# A nanobody against a Salmonella fimbrial protein

A lone arginine supplied the only charged side chain at this site on a fimbrial protein from Salmonella enterica. Beside it, mostly nonpolar strand residues ran into a loop ending in glycine and serine. Every effect on binding reported here came from a calculation on predicted structures, with nothing measured.

Target: FRSSNVQARFEGTLDGTDATILKNEADAQNIGVQILDKTGDSTPVTFNDLQAWSSAVALPTEEGVTTLSMPFTARYIATAVPVGSGNVDASATFYLQYN

Starting nanobody: QVQLVESGGGLVQAGGSLRLSCAASGYTDSIYLLGWFRQAPGKEREGVAAMRMEDDRGLYADSVKGRFTISRDKGKNTVYLQMDSLKPEDTATYYCAALDDILYNEEFGHWGQGTQVTVSS

Backbone model:
Amino acid sequence: FRSSNVQARFEGTLDGTDATILKNEADAQNIGVQILDKTGDSTPVTFNDLQAWSSAVALPTEEGVTTLSMPFTARYIATAVPVGSGNVDASATFYLQYN
Amino acid sequence: QVQLVESGGGLVQAGGSLRLSCAASGYTDSIYLLGWFRQAPGKEREGVAAMRMEDDRGLYADSVKGRFTISRDKGKNTVYLQMDSLKPEDTATYYCAALDDILYNEEFGHWGQGTQVTVSS
Repeated sequence: FRSSNVQARFEGTLDGTDATILKNEADAQNIGVQILDKTGDSTPVTFNDLQAWSSAVALPTEEGVTTLSMPFTARYIATAVPVGSGNVDASATFYLQYN
Repeated sequence: QVQLVESGGGLVQAGGSLRLSCAASGYTDSIYLLGWFRQAPGKEREGVAAMRMEDDRGLYADSVKGRFTISRDKGKNTVYLQMDSLKPEDTATYYCAALDDILYNEEFGHWGQGTQVTVSS
């Protein structure tokens, strides 16, 4: 039996004090962006925290299997009133840790 | 179909308080924001406050931050707007409104009949 996994942590510019919400750098008013960890229960990732690792994903152990999937989804979230139309532009950097 | 019913409006002196309620019924599972707009005579309708239903987070317009508080009974589709430190400028008809989908939907699609709030000086 061999146990090996990988996790991700994320960094980015926050909308405000909620560390799960990235700032929209474009013109839609009062909208931020979250990244949801789809390996688990779709919980929003916490940005800019060296201890906030995503769900661990096991590395494949079968002969000839060299890929794995770490699904994440970006979504909009309203942060204040009014919610404005327009473009949304947010970015994040991720870092992998193999265990 | 979603139905919204407001209550709690009235006449109050400046500096006073009122509490509005909005009960949502029908197909409420898809409501993303449930909150309040207001319209004063001769002015455009403006957003005041909304509850983000997935996590019970109150969202506010700048003009009411610190004075108004939106709240919700746990697991229920009734929201309350506690309005403190009222000013004559808060005089308006207050409408409960619901938004089902944040994507490509600029307008709240469900509206109540409105309740009058009048703040005397």

Numbering ran sequentially along each chain, without an antibody scheme. The site comprised the target's strand residues Ile31 and Arg75 to Ala78, and its loop from Thr79 to Ser85. All swaps were in the binder, each trial building on the current lead, the best design so far.

## CDR2 and CDR3 along the target loop

Trial 1 combined Ala50→Tyr and Glu106→Asp. Ala50 had grazed the target's Val81, and Glu106 had hydrogen-bonded to its Ser85. Predicted target engagement was comparable to the starting design, which remained the lead. Tyr50 reached Val81 and Val83, while Asp106 touched Ser85 without the hydrogen bond.

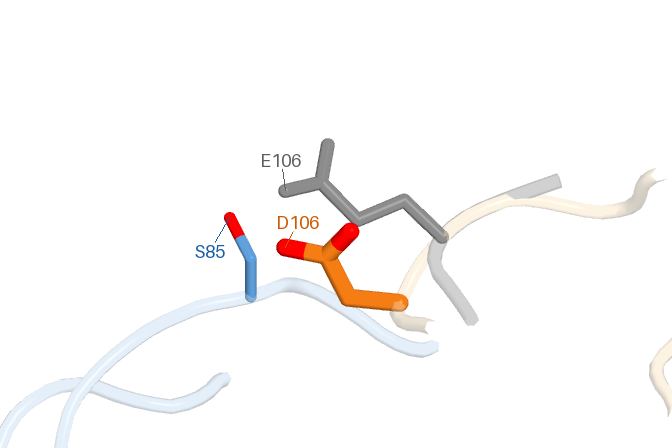
Glu106→Asp beside Ser85, with the old side chain gray, the new one orange and target residues blue. Throughout, dashed lines are the polar contacts of just the one model drawn; a bond that most other predictions lack is treated as absent in the text.

Trial 2 paired Leu59→Tyr with Glu106→Gln. Leu59 had rested against the target's Ala78, Thr79 and Ala80, and Glu106 against Ser85. The variant was computed to be far worse than the current lead. No reliable pose emerged, and neither swap could be singled out.

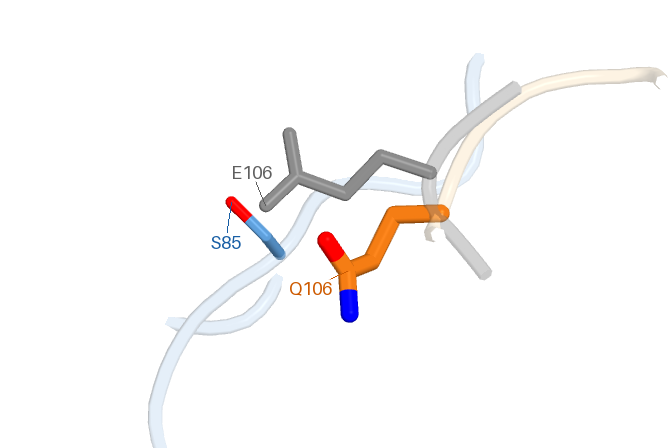
Glu106→Gln near the target's Ser85, overlaid on the earlier pose.

Trial 3 made Ala50→Tyr alone, replacing the methyl group that brushed Val81. Predicted affinity was essentially unchanged, and the lead stood. The ring met Val81 and Val83, and the binder's framework Ala61 met Val81, but this extra nonpolar contact brought no evident benefit.

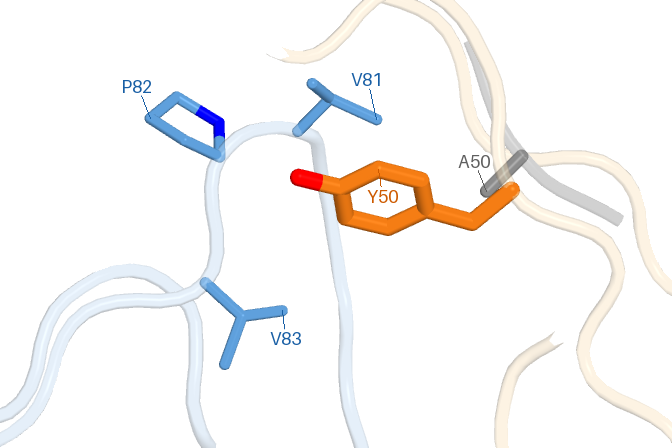
Ala50→Tyr beside the target's Val81, Pro82 and Val83.

Trial 4 put Leu59→Phe at the position facing Ala78, Thr79 and Ala80. With this swap, binding was expected to weaken sharply. The complex could not be placed confidently. Phenylalanine is also hydrophobic, so its larger, rigid ring was probably the difficulty, here and for tyrosine in trial 2.

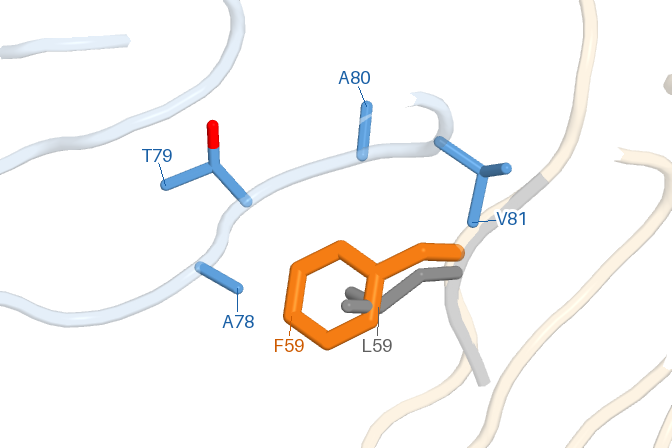
Leu59→Phe near target residues Ala78 to Val81, overlaid on the earlier pose.

Trial 5 joined Ala50→Tyr, next to Val81, with Leu103→Asp, where leucine had leaned on the target's Tyr76. Predicted engagement improved, and both swaps entered the current lead. Tyr50 again covered the valines, while Asp103 touched Arg75 and hydrogen-bonded to the Tyr76 backbone. Since Tyr50 alone had been neutral, the gain likely came from Asp103 or the pairing.

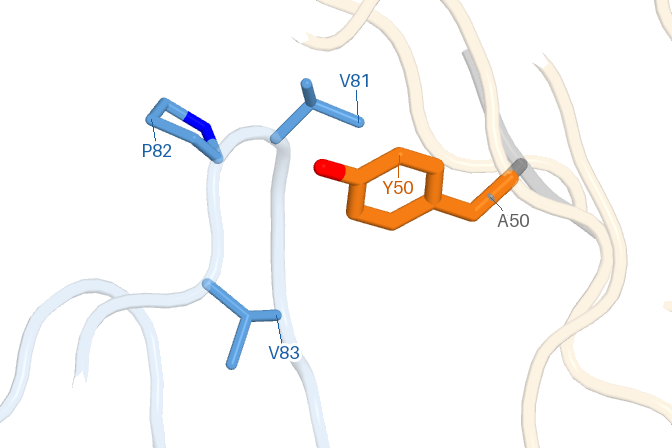
Ala50→Tyr with the target's Val81, Pro82 and Val83.

Trial 6 introduced Asn105→Pro at a CDR3 position with no lasting target contact. It was computed to bind better and became the current lead. Pro105 nestled against the target's Ile31, Val83, Gly84 and Ser85, although Asp103 lost its backbone hydrogen bond. The compact ring plausibly filled this corner while stiffening CDR3.

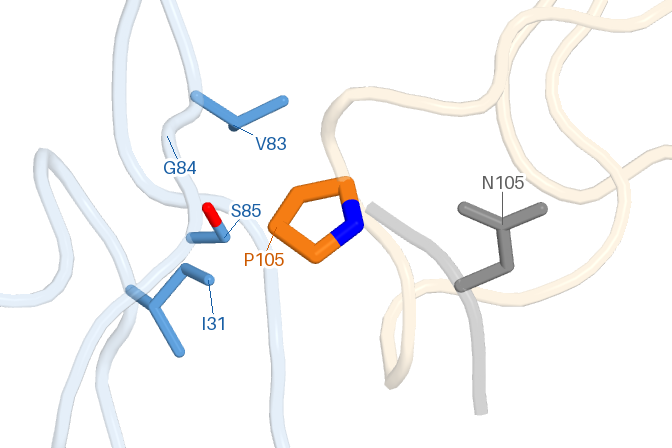
Asn105→Pro among the target's Ile31, Val83, Gly84 and Ser85, with the old binder overlaid on the new pose.

## The Arg75 strand and adjoining loop

Trial 7 made Glu54→Tyr, where glutamate had formed a salt bridge with the target's Arg75. Predicted affinity fell steeply. Tyr54 lay against Arg75 and Ile77, but the charge pair was gone, and the binder's Ile102 lost Ile31, Tyr76 and Ala78. Aromatic packing seemed a poor substitute for the salt bridge.

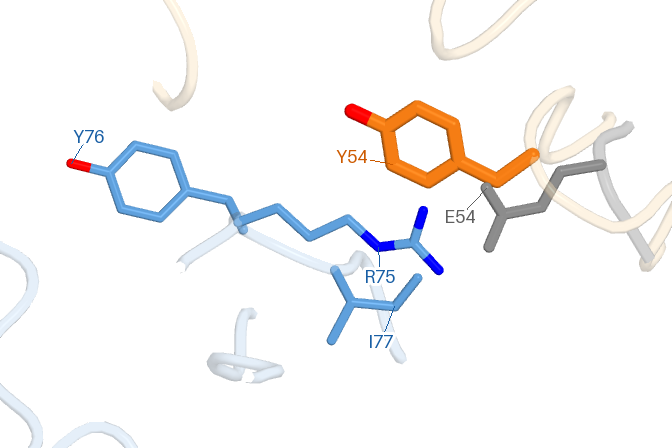
Glu54→Tyr beside the target's Arg75, Tyr76 and Ile77.

Trial 8 combined Tyr32→Phe and Phe108→Pro. Tyr32 had hydrogen-bonded to the target's Ala78 backbone, and Phe108 had skimmed Val83. Binding was expected to weaken greatly. Neither new residue kept a steady contact, and Glu54 lost its salt bridge. The missing hydroxyl or a proline-distorted CDR3 could have been responsible.

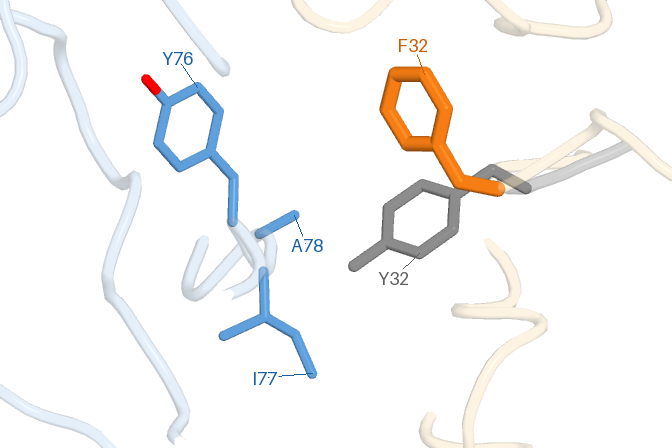
Tyr32→Phe beside the target's Tyr76, Ile77 and Ala78.

Trial 9 applied Tyr50→Lys to the residue lying on Val81. Modelled engagement dropped far below the current lead. No dependable pose was found, perhaps because a positive charge was costly to bury against valines.

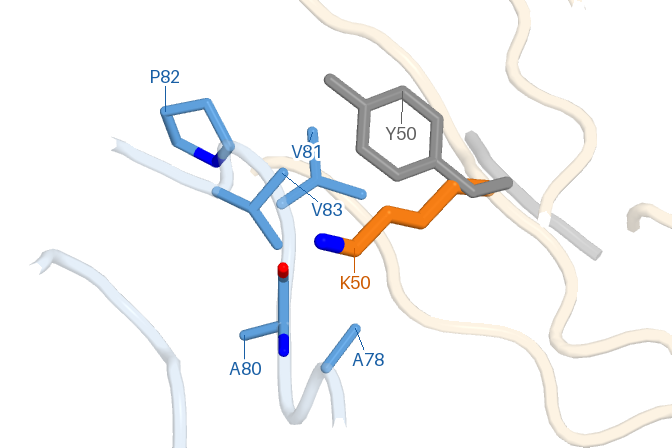
Tyr50→Lys near the target's Ala78 and Ala80 to Val83, overlaid on the earlier pose.

Trial 10 paired Arg57→Lys with Pro105→Gly. Arg57 had no stable target contact, whereas Pro105 had touched Ile31 and Val83 through Ser85. The pair was computed to be worse than the current lead. Lys57 remained uninvolved and Gly105 only brushed Ser85, making the loss of proline's packing the likelier, though unisolated, cause.

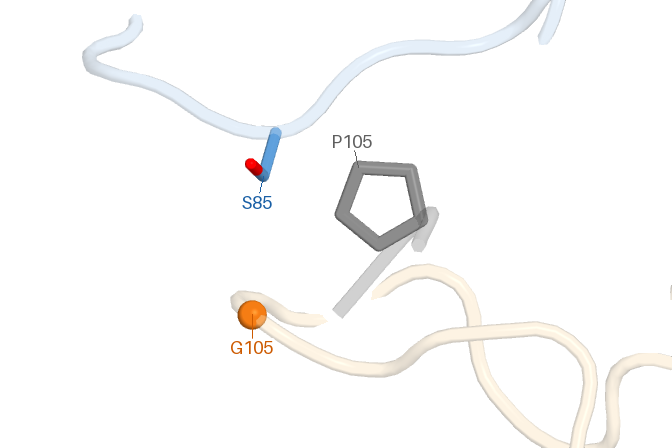
Pro105→Gly near the target's Ser85, with the old binder overlaid on the new pose.

Trial 11 made Leu59→Arg and Asp103→Asn, at positions touching Ala78 through Ala80 and Tyr76, respectively. Predicted affinity was greatly reduced, and the pose became uncertain. A long, charged side chain probably suited those small target residues badly, though Asn103 may have contributed.

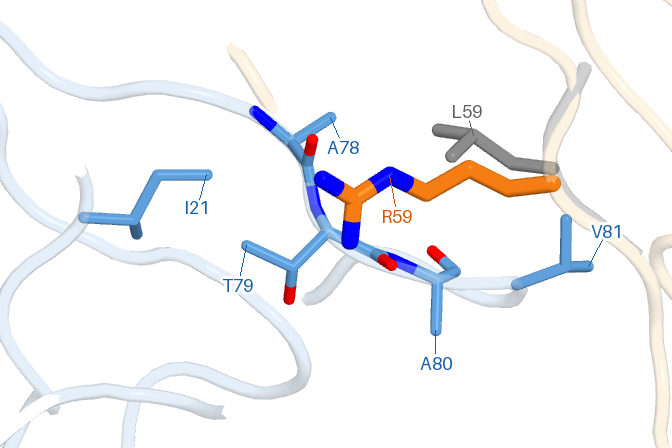
Leu59→Arg near the target's Ile21 and Ala78 to Val81, overlaid on the earlier pose.

Trial 12 applied Tyr50→Ala, removing the ring that rested on Val81. Binding was expected to stay about the same, and the lead kept Tyr50. Ala50 hardly reached Val81, but the binder's Leu33 met Val83 and its Tyr60 formed a backbone-to-backbone hydrogen bond with Val81. These contacts may have compensated.

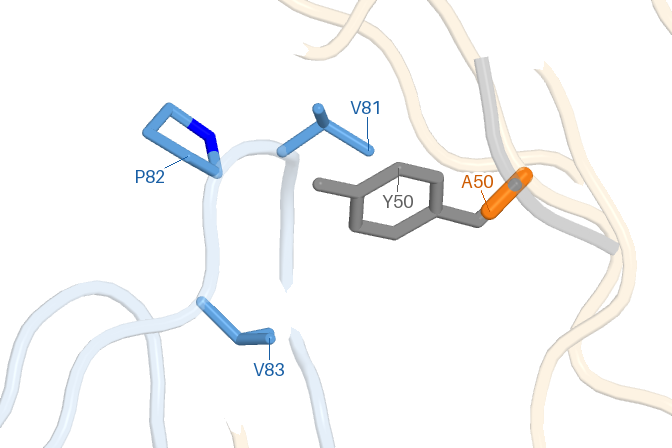
Tyr50→Ala beside the target's Val81, Pro82 and Val83.

## CDR3 and the contacts around Ala78

Trial 13 made Asp103→Met, where aspartate had touched Tyr76. Predicted engagement was comparable to the current lead, which kept Asp103. Methionine also lay against Tyr76, suggesting that a negative charge was unnecessary here, at least with Pro105 present.

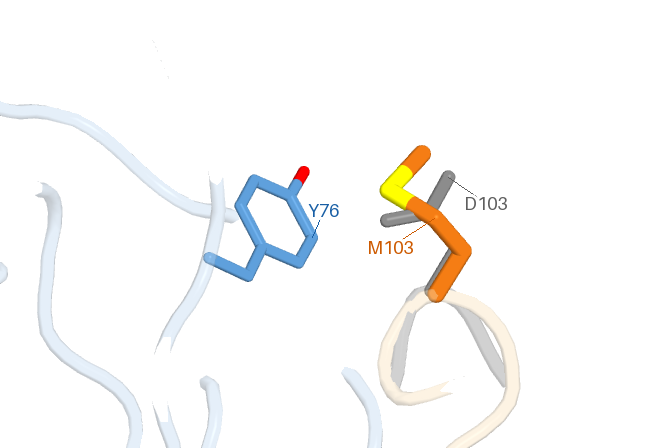
Asp103→Met beside the target's Tyr76.

Trial 14 combined Tyr32→Leu and Tyr50→Arg, replacing the hydrogen-bond partner of Ala78 and the ring on Val81. The variant was computed to be far worse and had no trustworthy pose. Leucine could not supply the hydrogen bond, and arginine repeated the charge of trial 9, so either might have sufficed.

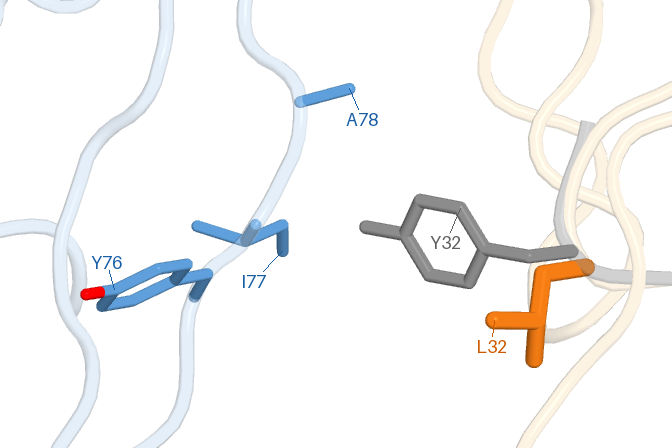
Tyr32→Leu near the target's Tyr76, Ile77 and Ala78, overlaid on the earlier pose.

Trial 15 paired Asp100→Phe with Glu106→Asp. Asp100 had no steady target contact, and Glu106 had hydrogen-bonded to Ser85. Predicted affinity improved, and both swaps passed into the current lead. Asp106 kept the hydrogen bond, Tyr50 gained the target's Pro82, and Phe100 made no lasting contact. The contacts did not clearly explain the gain or credit either swap.

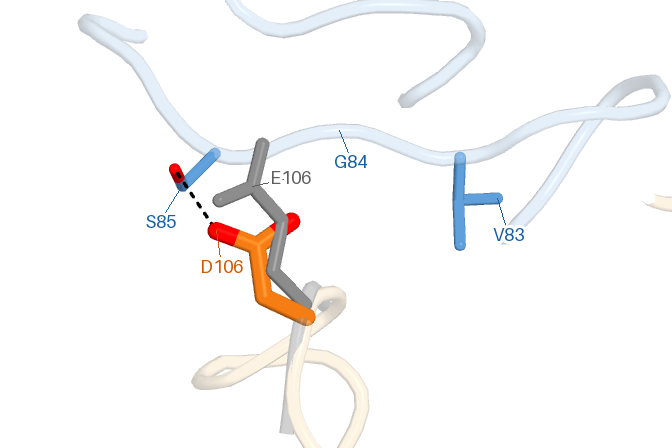
Glu106→Asp beside the target's Val83, Gly84 and Ser85.

Trial 16 put Pro105→Thr in the corner formed by Ile31, Val83, Gly84 and Ser85. Binding was expected to weaken markedly. Threonine held none of those contacts steadily, which suggested that proline's shape and backbone restraint mattered.

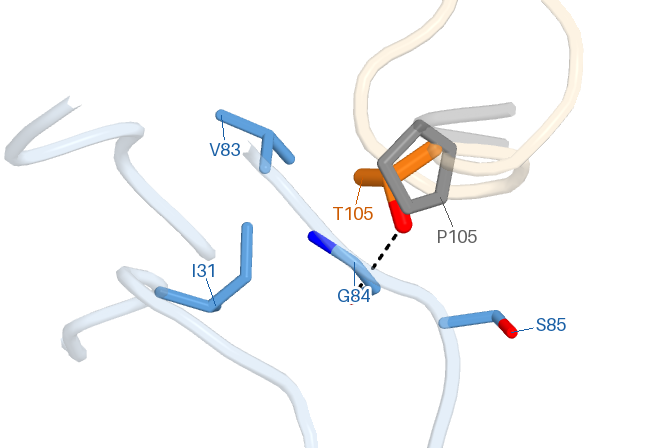
Pro105→Thr among the target's Ile31, Val83, Gly84 and Ser85.

Trial 17 made Leu33→Phe and Leu59→Thr. Leu33 had touched Ala78 and Val83, and Leu59 had spanned Ala78 through Ala80. Modelled engagement was far below the current lead, with no convincing pose. Crowding by phenylalanine or the shorter reach of threonine could have disrupted the fit around Ala78.

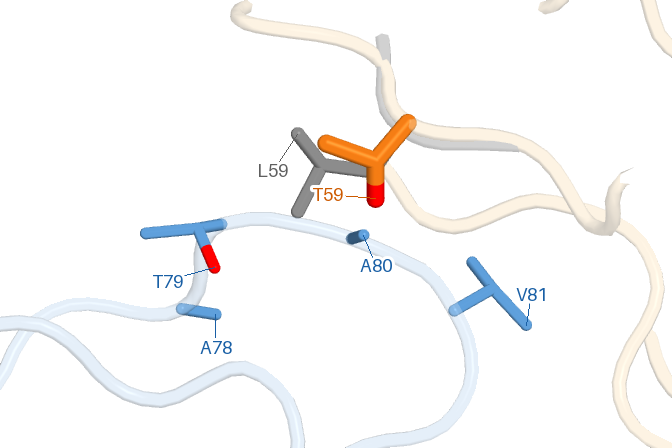
Leu59→Thr near target residues Ala78 to Val81, overlaid on the earlier pose.

Trial 18 restored two starting residues with Asp103→Leu and Pro105→Asn. Asp103 had only grazed Tyr76, while Pro105 had filled the corner by Ile31. The pair was computed to be far worse. Leu103 met Tyr76, but Asn105 scarcely reached Ile31, Gly84 and Ser85, and Asp106 lost its hydrogen bond. Losing proline probably accounted for much of the drop, as trial 16 suggested.

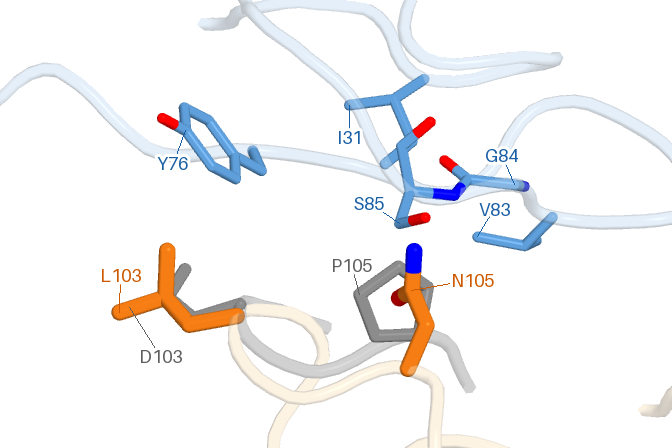
Pro105→Asn and Asp103→Leu with the target's Ile31, Tyr76 and Val83 to Ser85.

## The whole interface

The best design came from trial 15 and carried Ala50→Tyr, Asp100→Phe, Leu103→Asp, Asn105→Pro and Glu106→Asp. Its modelled pose was confident, and it was predicted to bind far better than the start.

Final nanobody: QVQLVESGGGLVQAGGSLRLSCAASGYTDSIYLLGWFRQAPGKEREGVAYMRMEDDRGLYADSVKGRFTISRDKGKNTVYLQMDSLKPEDTATYYCAALFDIDYPDEFGHWGQGTQVTVSS

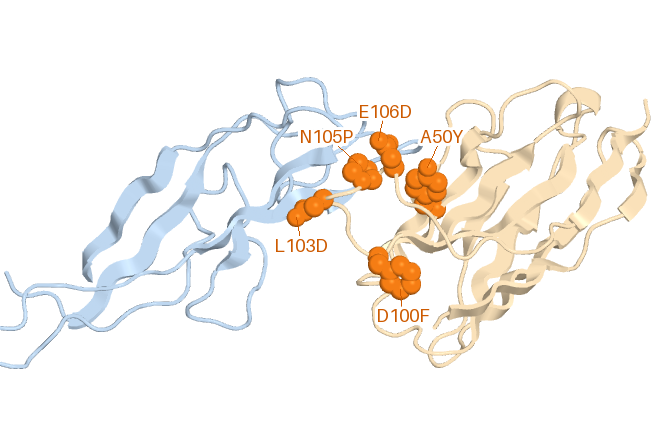
The final complex, with the target pale blue, the binder pale orange and side chains changed from the start as orange spheres.

Along the target strand, the predictions favored an acidic binder residue at 54 facing Arg75, and Tyr32 and Arg52 hydrogen-bonding to the Ala78 backbone. Leu33, Leu59 and Ile102 supplied aliphatic packing around Ala78. Of these, Arg52 and Ile102 were never varied, and positions 32 and 33 changed only alongside other swaps.

Toward the target loop, the predictions favored proline at binder position 105, against Ile31 and Val83 through Ser85, with aspartate or glutamate at 106 hydrogen-bonding to Ser85. Position 50 accepted alanine or tyrosine, and 103 accepted aspartate or methionine. The predictions argued against positive charge at 50, aromatic bulk at 59, giving up the Arg75 salt bridge, and replacing Pro105.